Designing a minibinder against a Burkholderiales DUF1367 domain-containing protein

Target sequence (possibly a single domain of the protein): MEILLTKAADGTLRPLDEAQADLLKRYATDTLIRCEVKQVRNPRFHRKFFALLTLGFESWEPPILEYKGFEVQKDFEHFREDVTIAAGFYVVTTNLHGSVRLRAQSISFASMKQDEFERLYNAVANVLLQKVLTRYTRADLDQVINRVLGFCS

Starting minibinder, 77 residues: SMKEAMIEYYKEEIDKLVSKAYSKIEKLNEKDAEELDAVMEKLKEEYHANLENPEALKEIVEKLEAVVEEAKEKLAQ

Co-folded model of the target and the binder:
Amino acid sequence: MEILLTKAADGTLRPLDEAQADLLKRYATDTLIRCEVKQVRNPRFHRKFFALLTLGFESWEPPILEYKGFEVQKDFEHFREDVTIAAGFYVVTTNLHGSVRLRAQSISFASMKQDEFERLYNAVANVLLQKVLTRYTRADLDQVINRVLGFCS
Amino acid sequence: SMKEAMIEYYKEEIDKLVSKAYSKIEKLNEKDAEELDAVMEKLKEEYHANLENPEALKEIVEKLEAVVEEAKEKLAQ
């Protein structure tokens, strides 16, 4: 679960607004809460990459709609990981049994150079055009992304 | 500050919703796409007029959510 917090002048972390505070009502007072705290990122690369993934995810029709009587739902984070691995951005890990697993590479846009970003973006775009956006040309994809970016620029 | 954090939060939500909206609008027929594109252009003007107003940005988030829902409904027809 994601809850947005702001750091007050006294150093405490507080809910951003009433809606975020309402999410905390599920926890009783004086309980120990474990969380992972990340500063919100705001790089131009992050925005462009997210727009690309969103276009792919919204257009993606999963090959399996039901599993053992349960509806199969799309999950954006799993989609992002799968596409990132397919684009060649992964780390190779092993377990106690010596099995090999691919895990999507962690991406830090804050430290990424322009040419590194272009390689990542183009590789992911190619995966999406090949496997998800099969009716798109690269120009079609670029046009949608430019409209998204132009809204906030 | 609290105000600056709210502005940043709503701008990120707007980025996400704009991506979703245009991704769905692109798949609509020409007439429906033109209608929702006109709404998006008006929202773009409101956004740039209110870059430092968290209440206005929140309203823009809500309007963008409505555009996404309308586009989703049209695609389901």

The site combined two stretches of the target, one from R47 to E58 and the other from Y136 to C152. Binder helix 1 spanned both, with D15 and K24 forming salt bridges to target R47 and E58, and V18 and Y22 resting against target V148 and F151. From binder helix 2, M40, L43, K44 and Y47 gathered around target F151, K44 and H48 hydrogen-bonded to the target backbone, and D37 paired with target R147. All structures and binding effects described here were computed, and none was measured in an experiment.

1. D15P+L43V had a positive predicted effect and became the running best. Binder position 15 gave up its salt bridge with target R47, and the proline sat against target C152 instead. The shorter V43 only grazed target F151. The binder also shifted, moving its K16 from target F50 to E58 and letting its S23 backbone hydrogen-bond to target Y136. A nonpolar residue may have suited position 15 better than a charge, although proline usually strains a helix and neither mutation was tested alone.

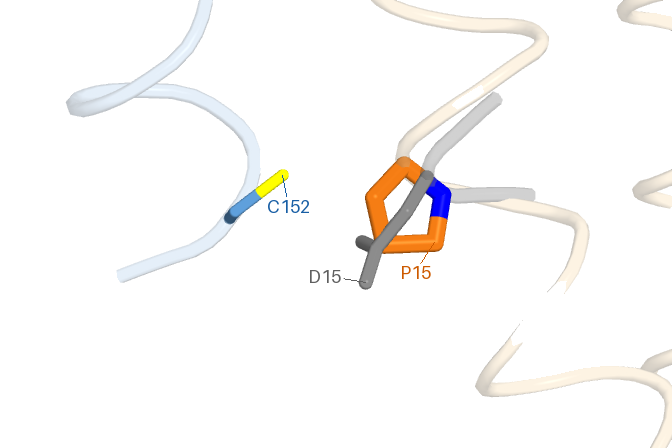
D15P beside target C152, with the old binder laid onto the new pose, the old side chain in gray, the new one in orange and the target residue in blue. Throughout, dashed lines are the polar contacts of just the one model drawn; some don't hold up in repeat predictions, and the text doesn't count them.

2. D37E+E52K left predicted affinity essentially unchanged, so the running best stayed as it was. Glutamate at binder position 37 kept the salt bridge with target R147, suggesting that this pairing could accommodate either length of acidic side chain. Binder position 52 lay in a loop and had no lasting contact with the target with either charge.

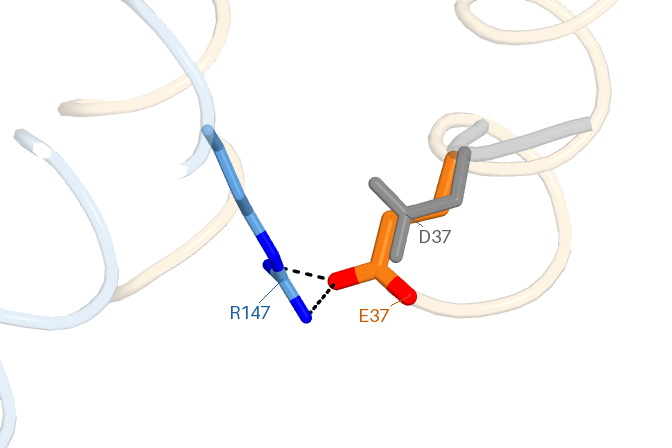
D37E shown with target R147.

3. E8L+H48L was expected to reduce affinity sharply and was dropped. Binder H48 had hydrogen-bonded to the backbone of target F151. A leucine side chain cannot make that bond, and L48 found no stable contact to replace it. On helix 1, L8 gained only a glancing contact with target D22. The lost hydrogen bond seemed the likelier cause, though the two mutations were not separated.

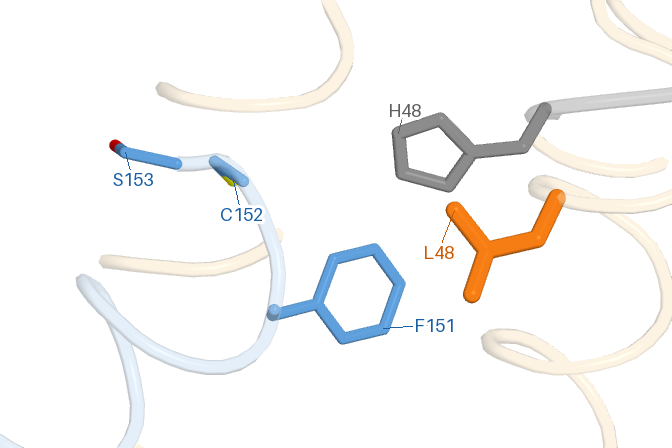
H48L with target F151, C152 and S153.

4. For S23G+D37Y+K44M+E52Y, the predicted effect was strongly negative, and the variant was discarded. The binder shifted and lost the S23 backbone bond to target Y136, the D37 salt bridge to target R147, and the hold of K44 on target G150 and F151. None of the new residues engaged the target steadily. Losing polar anchors on both helices probably accounted for the result, and glycine may also have loosened helix 1.

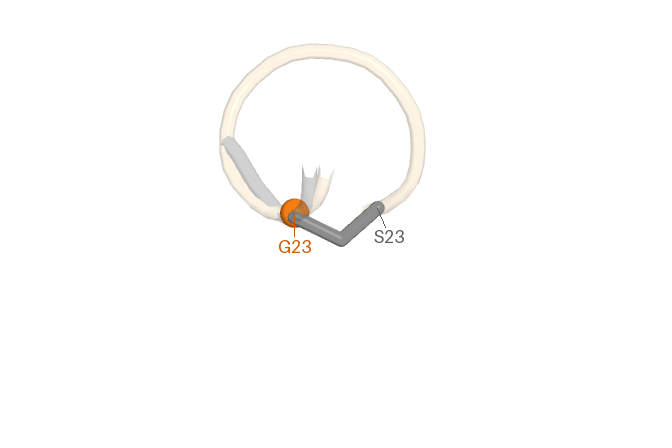
S23G with the old binder laid onto the new pose and no target residue near enough to draw.

5. Y22F+S23W had a negative predicted effect and was not kept. Binder F22 retained the tyrosine's contacts with target R147, V148 and F151. W23 reached a largely hydrophobic patch formed by target L55, L133, Y136 and V144, but the backbone hydrogen bond to target Y136 disappeared. The added packing was therefore not enough. The cost could have come from that bond, the bulk of the indole or the missing tyrosine hydroxyl.

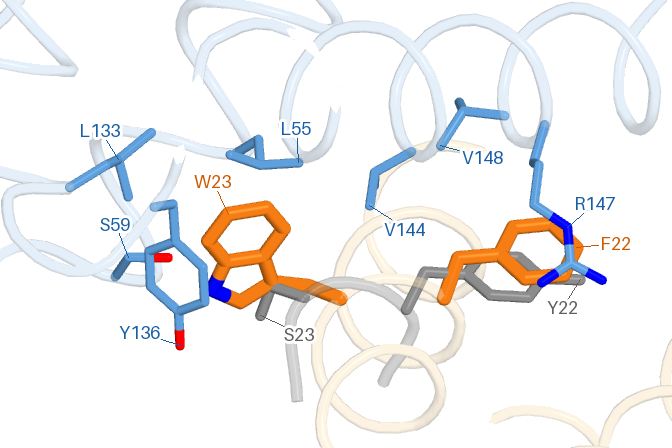
S23W and Y22F among target L55, S59, L133, Y136, V144, R147 and V148.

6. P15F+K20R was expected to enhance affinity and became the running best. Where proline had rested on target C152, binder F15 spread across target R47, F50, V148, L149 and C152. Binder position 20 exchanged target E58 for T54. In the shifted pose, S23 lost its backbone bond to target Y136 but met target L55, and E26 was no longer close to the like-charged target D140. An aromatic ring bridging both stretches of the site was a plausible source of the gain, as was removing proline from a helix, but R20 may have contributed.

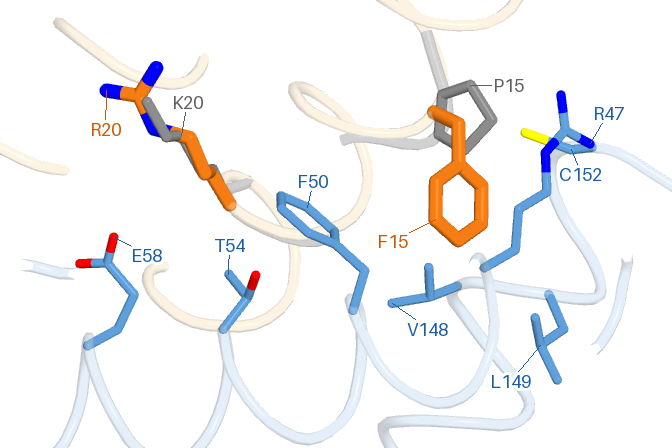
P15F and K20R with target R47, F50, T54, E58, V148, L149 and C152, the old binder laid onto the new pose.

7. Y22K+S23M lowered predicted affinity and was set aside. Binder K22 still touched target V148 and F151 but no longer lay against target R147. M23 kept the serine's contacts with target L55 and E58 and added target T54 and V144. Elsewhere, binder F15 lost target F50 and binder V18 lost target V148. Replacing an aromatic ring with a positive charge near an arginine may have outweighed anything the methionine offered.

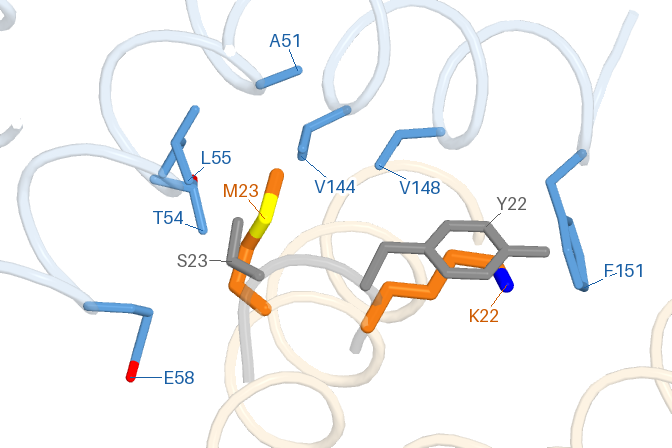
S23M and Y22K with target A51, T54, L55, E58, V144, V148 and F151.

8. The predicted effect of K11R+K16R was neutral, and the running best kept its lysines. Binder position 11 still only brushed target R47, while position 16 stayed against target F50. Both mutations preserved charge and contacts, which fitted the lack of change.

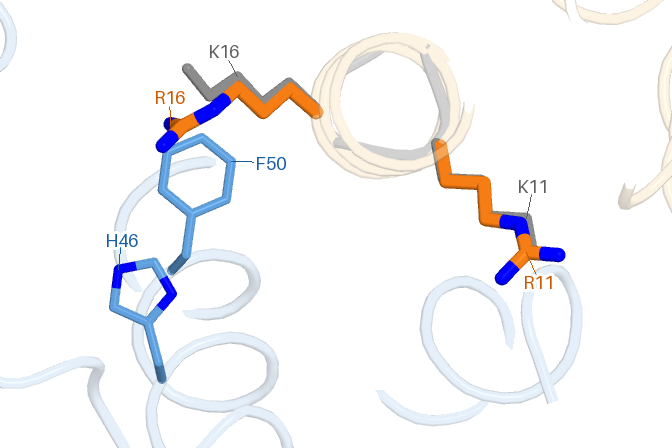
K16R and K11R near target H46 and F50, with the old binder overlaid on the new pose.

9. M6W+F15V was expected to reduce affinity and was rejected. Binder V15 kept target F50 and C152 but fell short of target R47, V148 and L149. W6 lost the methionine's faint contact with target L16. The pose also moved, breaking the salt bridge between binder K24 and target E58. Valine is smaller than phenylalanine and less comfortable in a helix, so position 15 was the more likely source of the loss.

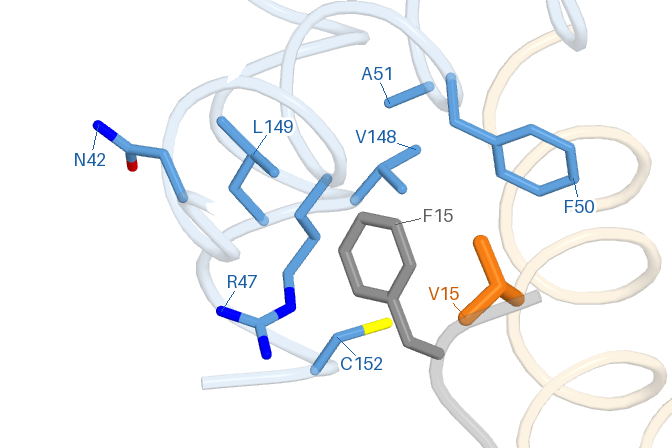
F15V with target N42, R47, F50, A51, V148, L149 and C152.

10. A5L+K11R+S23N+M40Y had a large negative predicted effect and went no further. Binder positions 5 and 11 remained marginal, N23 still met target L55 and E58, and Y40 still met target F151. Those contacts did little to explain the drop. Nearby, however, binder V18, Y22 and E26 lost their contacts with target V148, F151 and V144, respectively. One possibility was that the bulkier Y40 disturbed the packing around target F151.

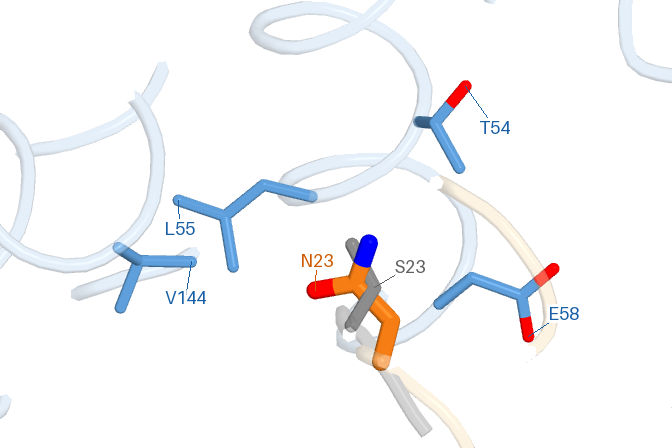
S23N with target T54, L55, E58 and V144.

11. With V18Y+H48Y, predicted affinity fell steeply, and the running best was retained. Binder V18 had fitted against target V148 and F151, and H48 had bonded to the backbone of target F151. The variant could not be placed reliably on the target, so its new contacts were unknown. Crowding by the large rings around target F151 was only a guess.

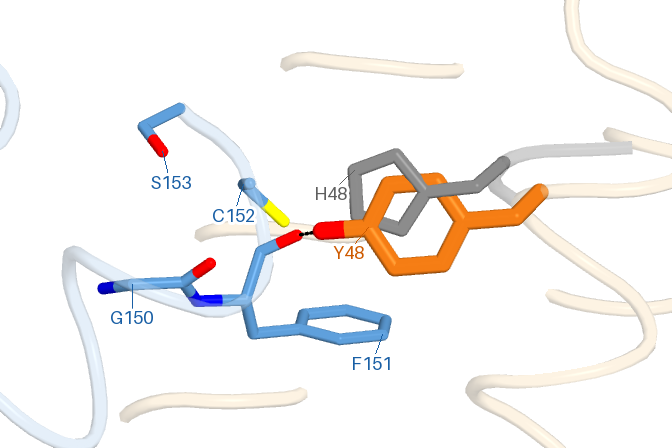
H48Y with target G150, F151, C152 and S153.

12. F15T+Y22Q+D37F+H48N was expected to reduce affinity greatly and was discarded. Binder T15 reached only target A51 and C152. Q22 touched target V144 and hydrogen-bonded to target R147 but no longer covered target V148 and F151. F37 lost the salt bridge to target R147, and N48 merely skimmed target G150 and F151 without the histidine's hydrogen bond. New bonds from binder E12 and S19 to target H46 and A51 apparently could not offset the combined loss of aromatic packing and polar anchors.

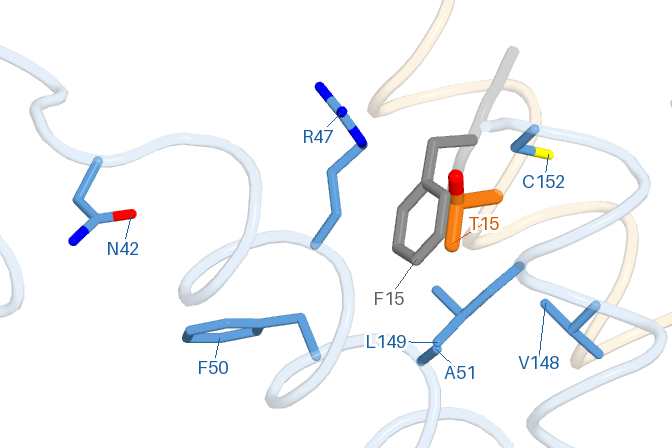
F15T among target N42, R47, F50, A51, V148, L149 and C152.

13. For E12T+Y22Q the predicted effect was negative, so neither mutation was carried forward. Binder position 12 lost a hydrogen bond to target N42. Q22 stayed against target R147 and V148 but lost target F151, and a new salt bridge from binder E26 to target R147 did not rescue the variant. As with lysine, the result was consistent with a preference for the tyrosine ring at position 22, although E12T could have shared the blame.

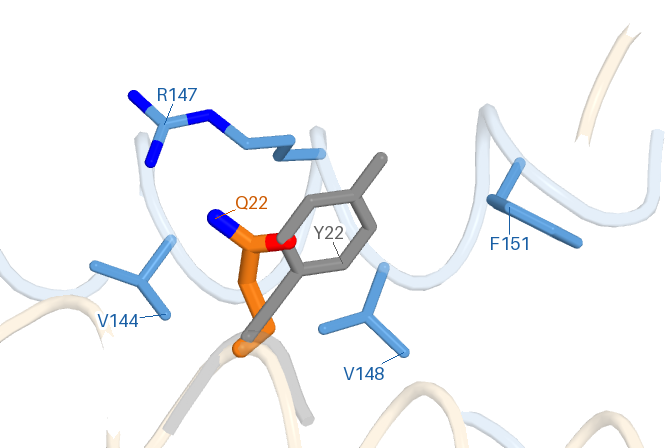
Y22Q with target V144, R147, V148 and F151.

14. E12R+S19Y+E26Q+K27D was expected to reduce affinity and was not adopted. Binder Y19 reached target A51, T54, L55, E58 and V148, and Q26 hydrogen-bonded to target D140, Q143 and R147. In exchange, positions 12 and 27 lost their bonds to target N42 and the target E58 backbone. The binder also shifted, and its F15 came away from target R47, V148 and L149. The large Y19 may have competed with F15, one helical turn away, for the same surface.

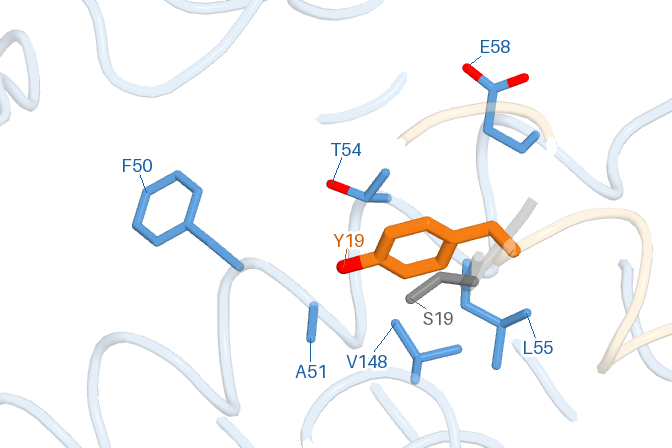
S19Y with target F50, A51, T54, L55, E58 and V148.

15. F15W+E26R gave a negative predicted effect, leaving the running best in place. Binder W15 lay against target H46, R47 and F50 and left the hydrophobic group of target V148, L149 and C152. R26 kept its contacts with target Y136 and V144 and added a salt bridge to target D140. Since that pairing looked favorable, a poor fit of the larger indole was the more natural explanation, though not a proven one.

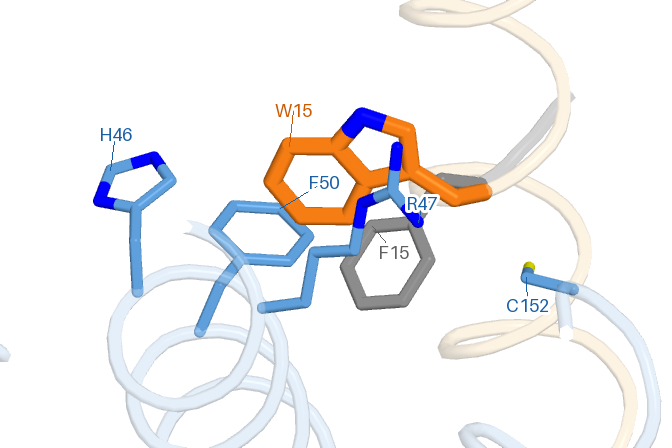
F15W with target H46, R47, F50 and C152, the old binder superimposed on the new pose.

16. M6E+L17A+S23I+E26V was expected to enhance affinity and became the running best. Binder I23 settled against target L55, L133, Y136 and V144, the patch W23 had reached, while also making a backbone hydrogen bond to target Y136. V26 kept target Y136 and V144 and touched target D140 without bringing a negative charge to it. E6 and A17 had no persistent target contacts. As the pose shifted, binder F15 traded target R47 and L149 for A51 and T54. Compact hydrophobic residues at 23 and 26 plausibly drove the gain, but no variant isolated them.

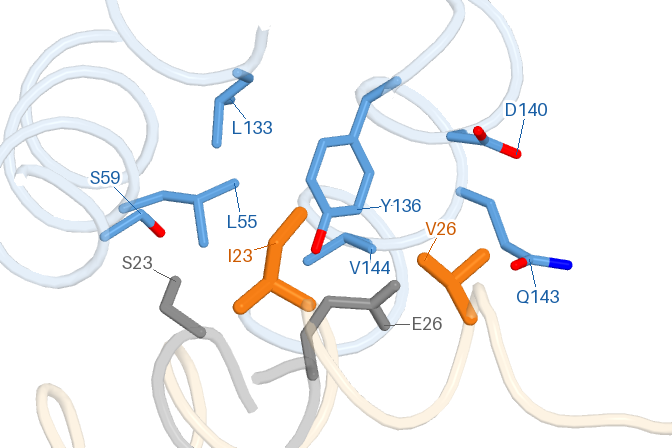
S23I and E26V with target L55, S59, L133, Y136, D140, Q143 and V144.

Variant 16 was the best design overall, with a predicted affinity far better than that of the start. Relative to the starting sequence it carried M6E+D15F+L17A+K20R+S23I+E26V+L43V. Its interface was modelled with confidence and included salt bridges from binder R20 to target E58 and from binder K27 to target D140.

Final sequence: SMKEAEIEYYKEEIFKAVSRAYIKIVKLNEKDAEELDAVMEKVKEEYHANLENPEALKEIVEKLEAVVEEAKEKLAQ

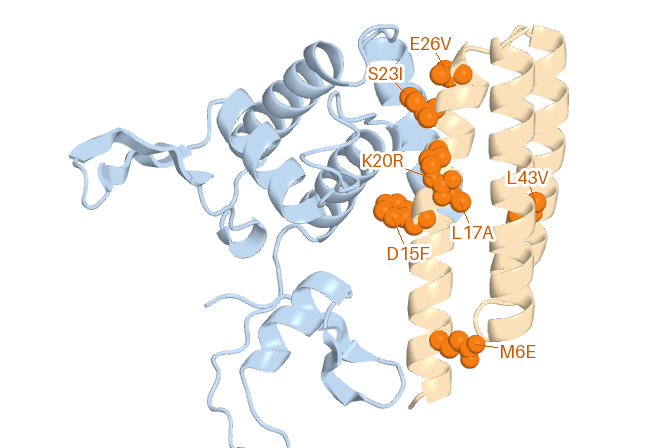
The whole final complex, with the target in pale blue, the binder in pale orange and the side chains that differ from the start as orange spheres.

For this target, the predictions favored a hydrophobic face on binder helix 1 with well-matched side chain sizes. That meant phenylalanine at 15 to bridge the two stretches of the site, valine at 18 and tyrosine at 22 against target V148 and F151, and compact nonpolar residues at 23 and 26 by target Y136 and V144. Basic residues at 20 and 27 complemented the neighboring target acids. On helix 2, the favored designs kept an acid at 37 for target R147, M40 and Y47 against target F151, and K44 and H48 to bond with the backbone of target G150 and F151.

The predictions went against variants with valine, threonine or tryptophan in place of binder F15, replacements for Y22, tyrosine at 18, 19 or 40, or loss of the polar anchors on helix 2. Variants with glycine, asparagine, methionine or tryptophan at 23 also fared worse. Because every variant combined mutations, these preferences remained inferences, but new contacts repeatedly failed to help when they came at the expense of the packing around target V148 and F151.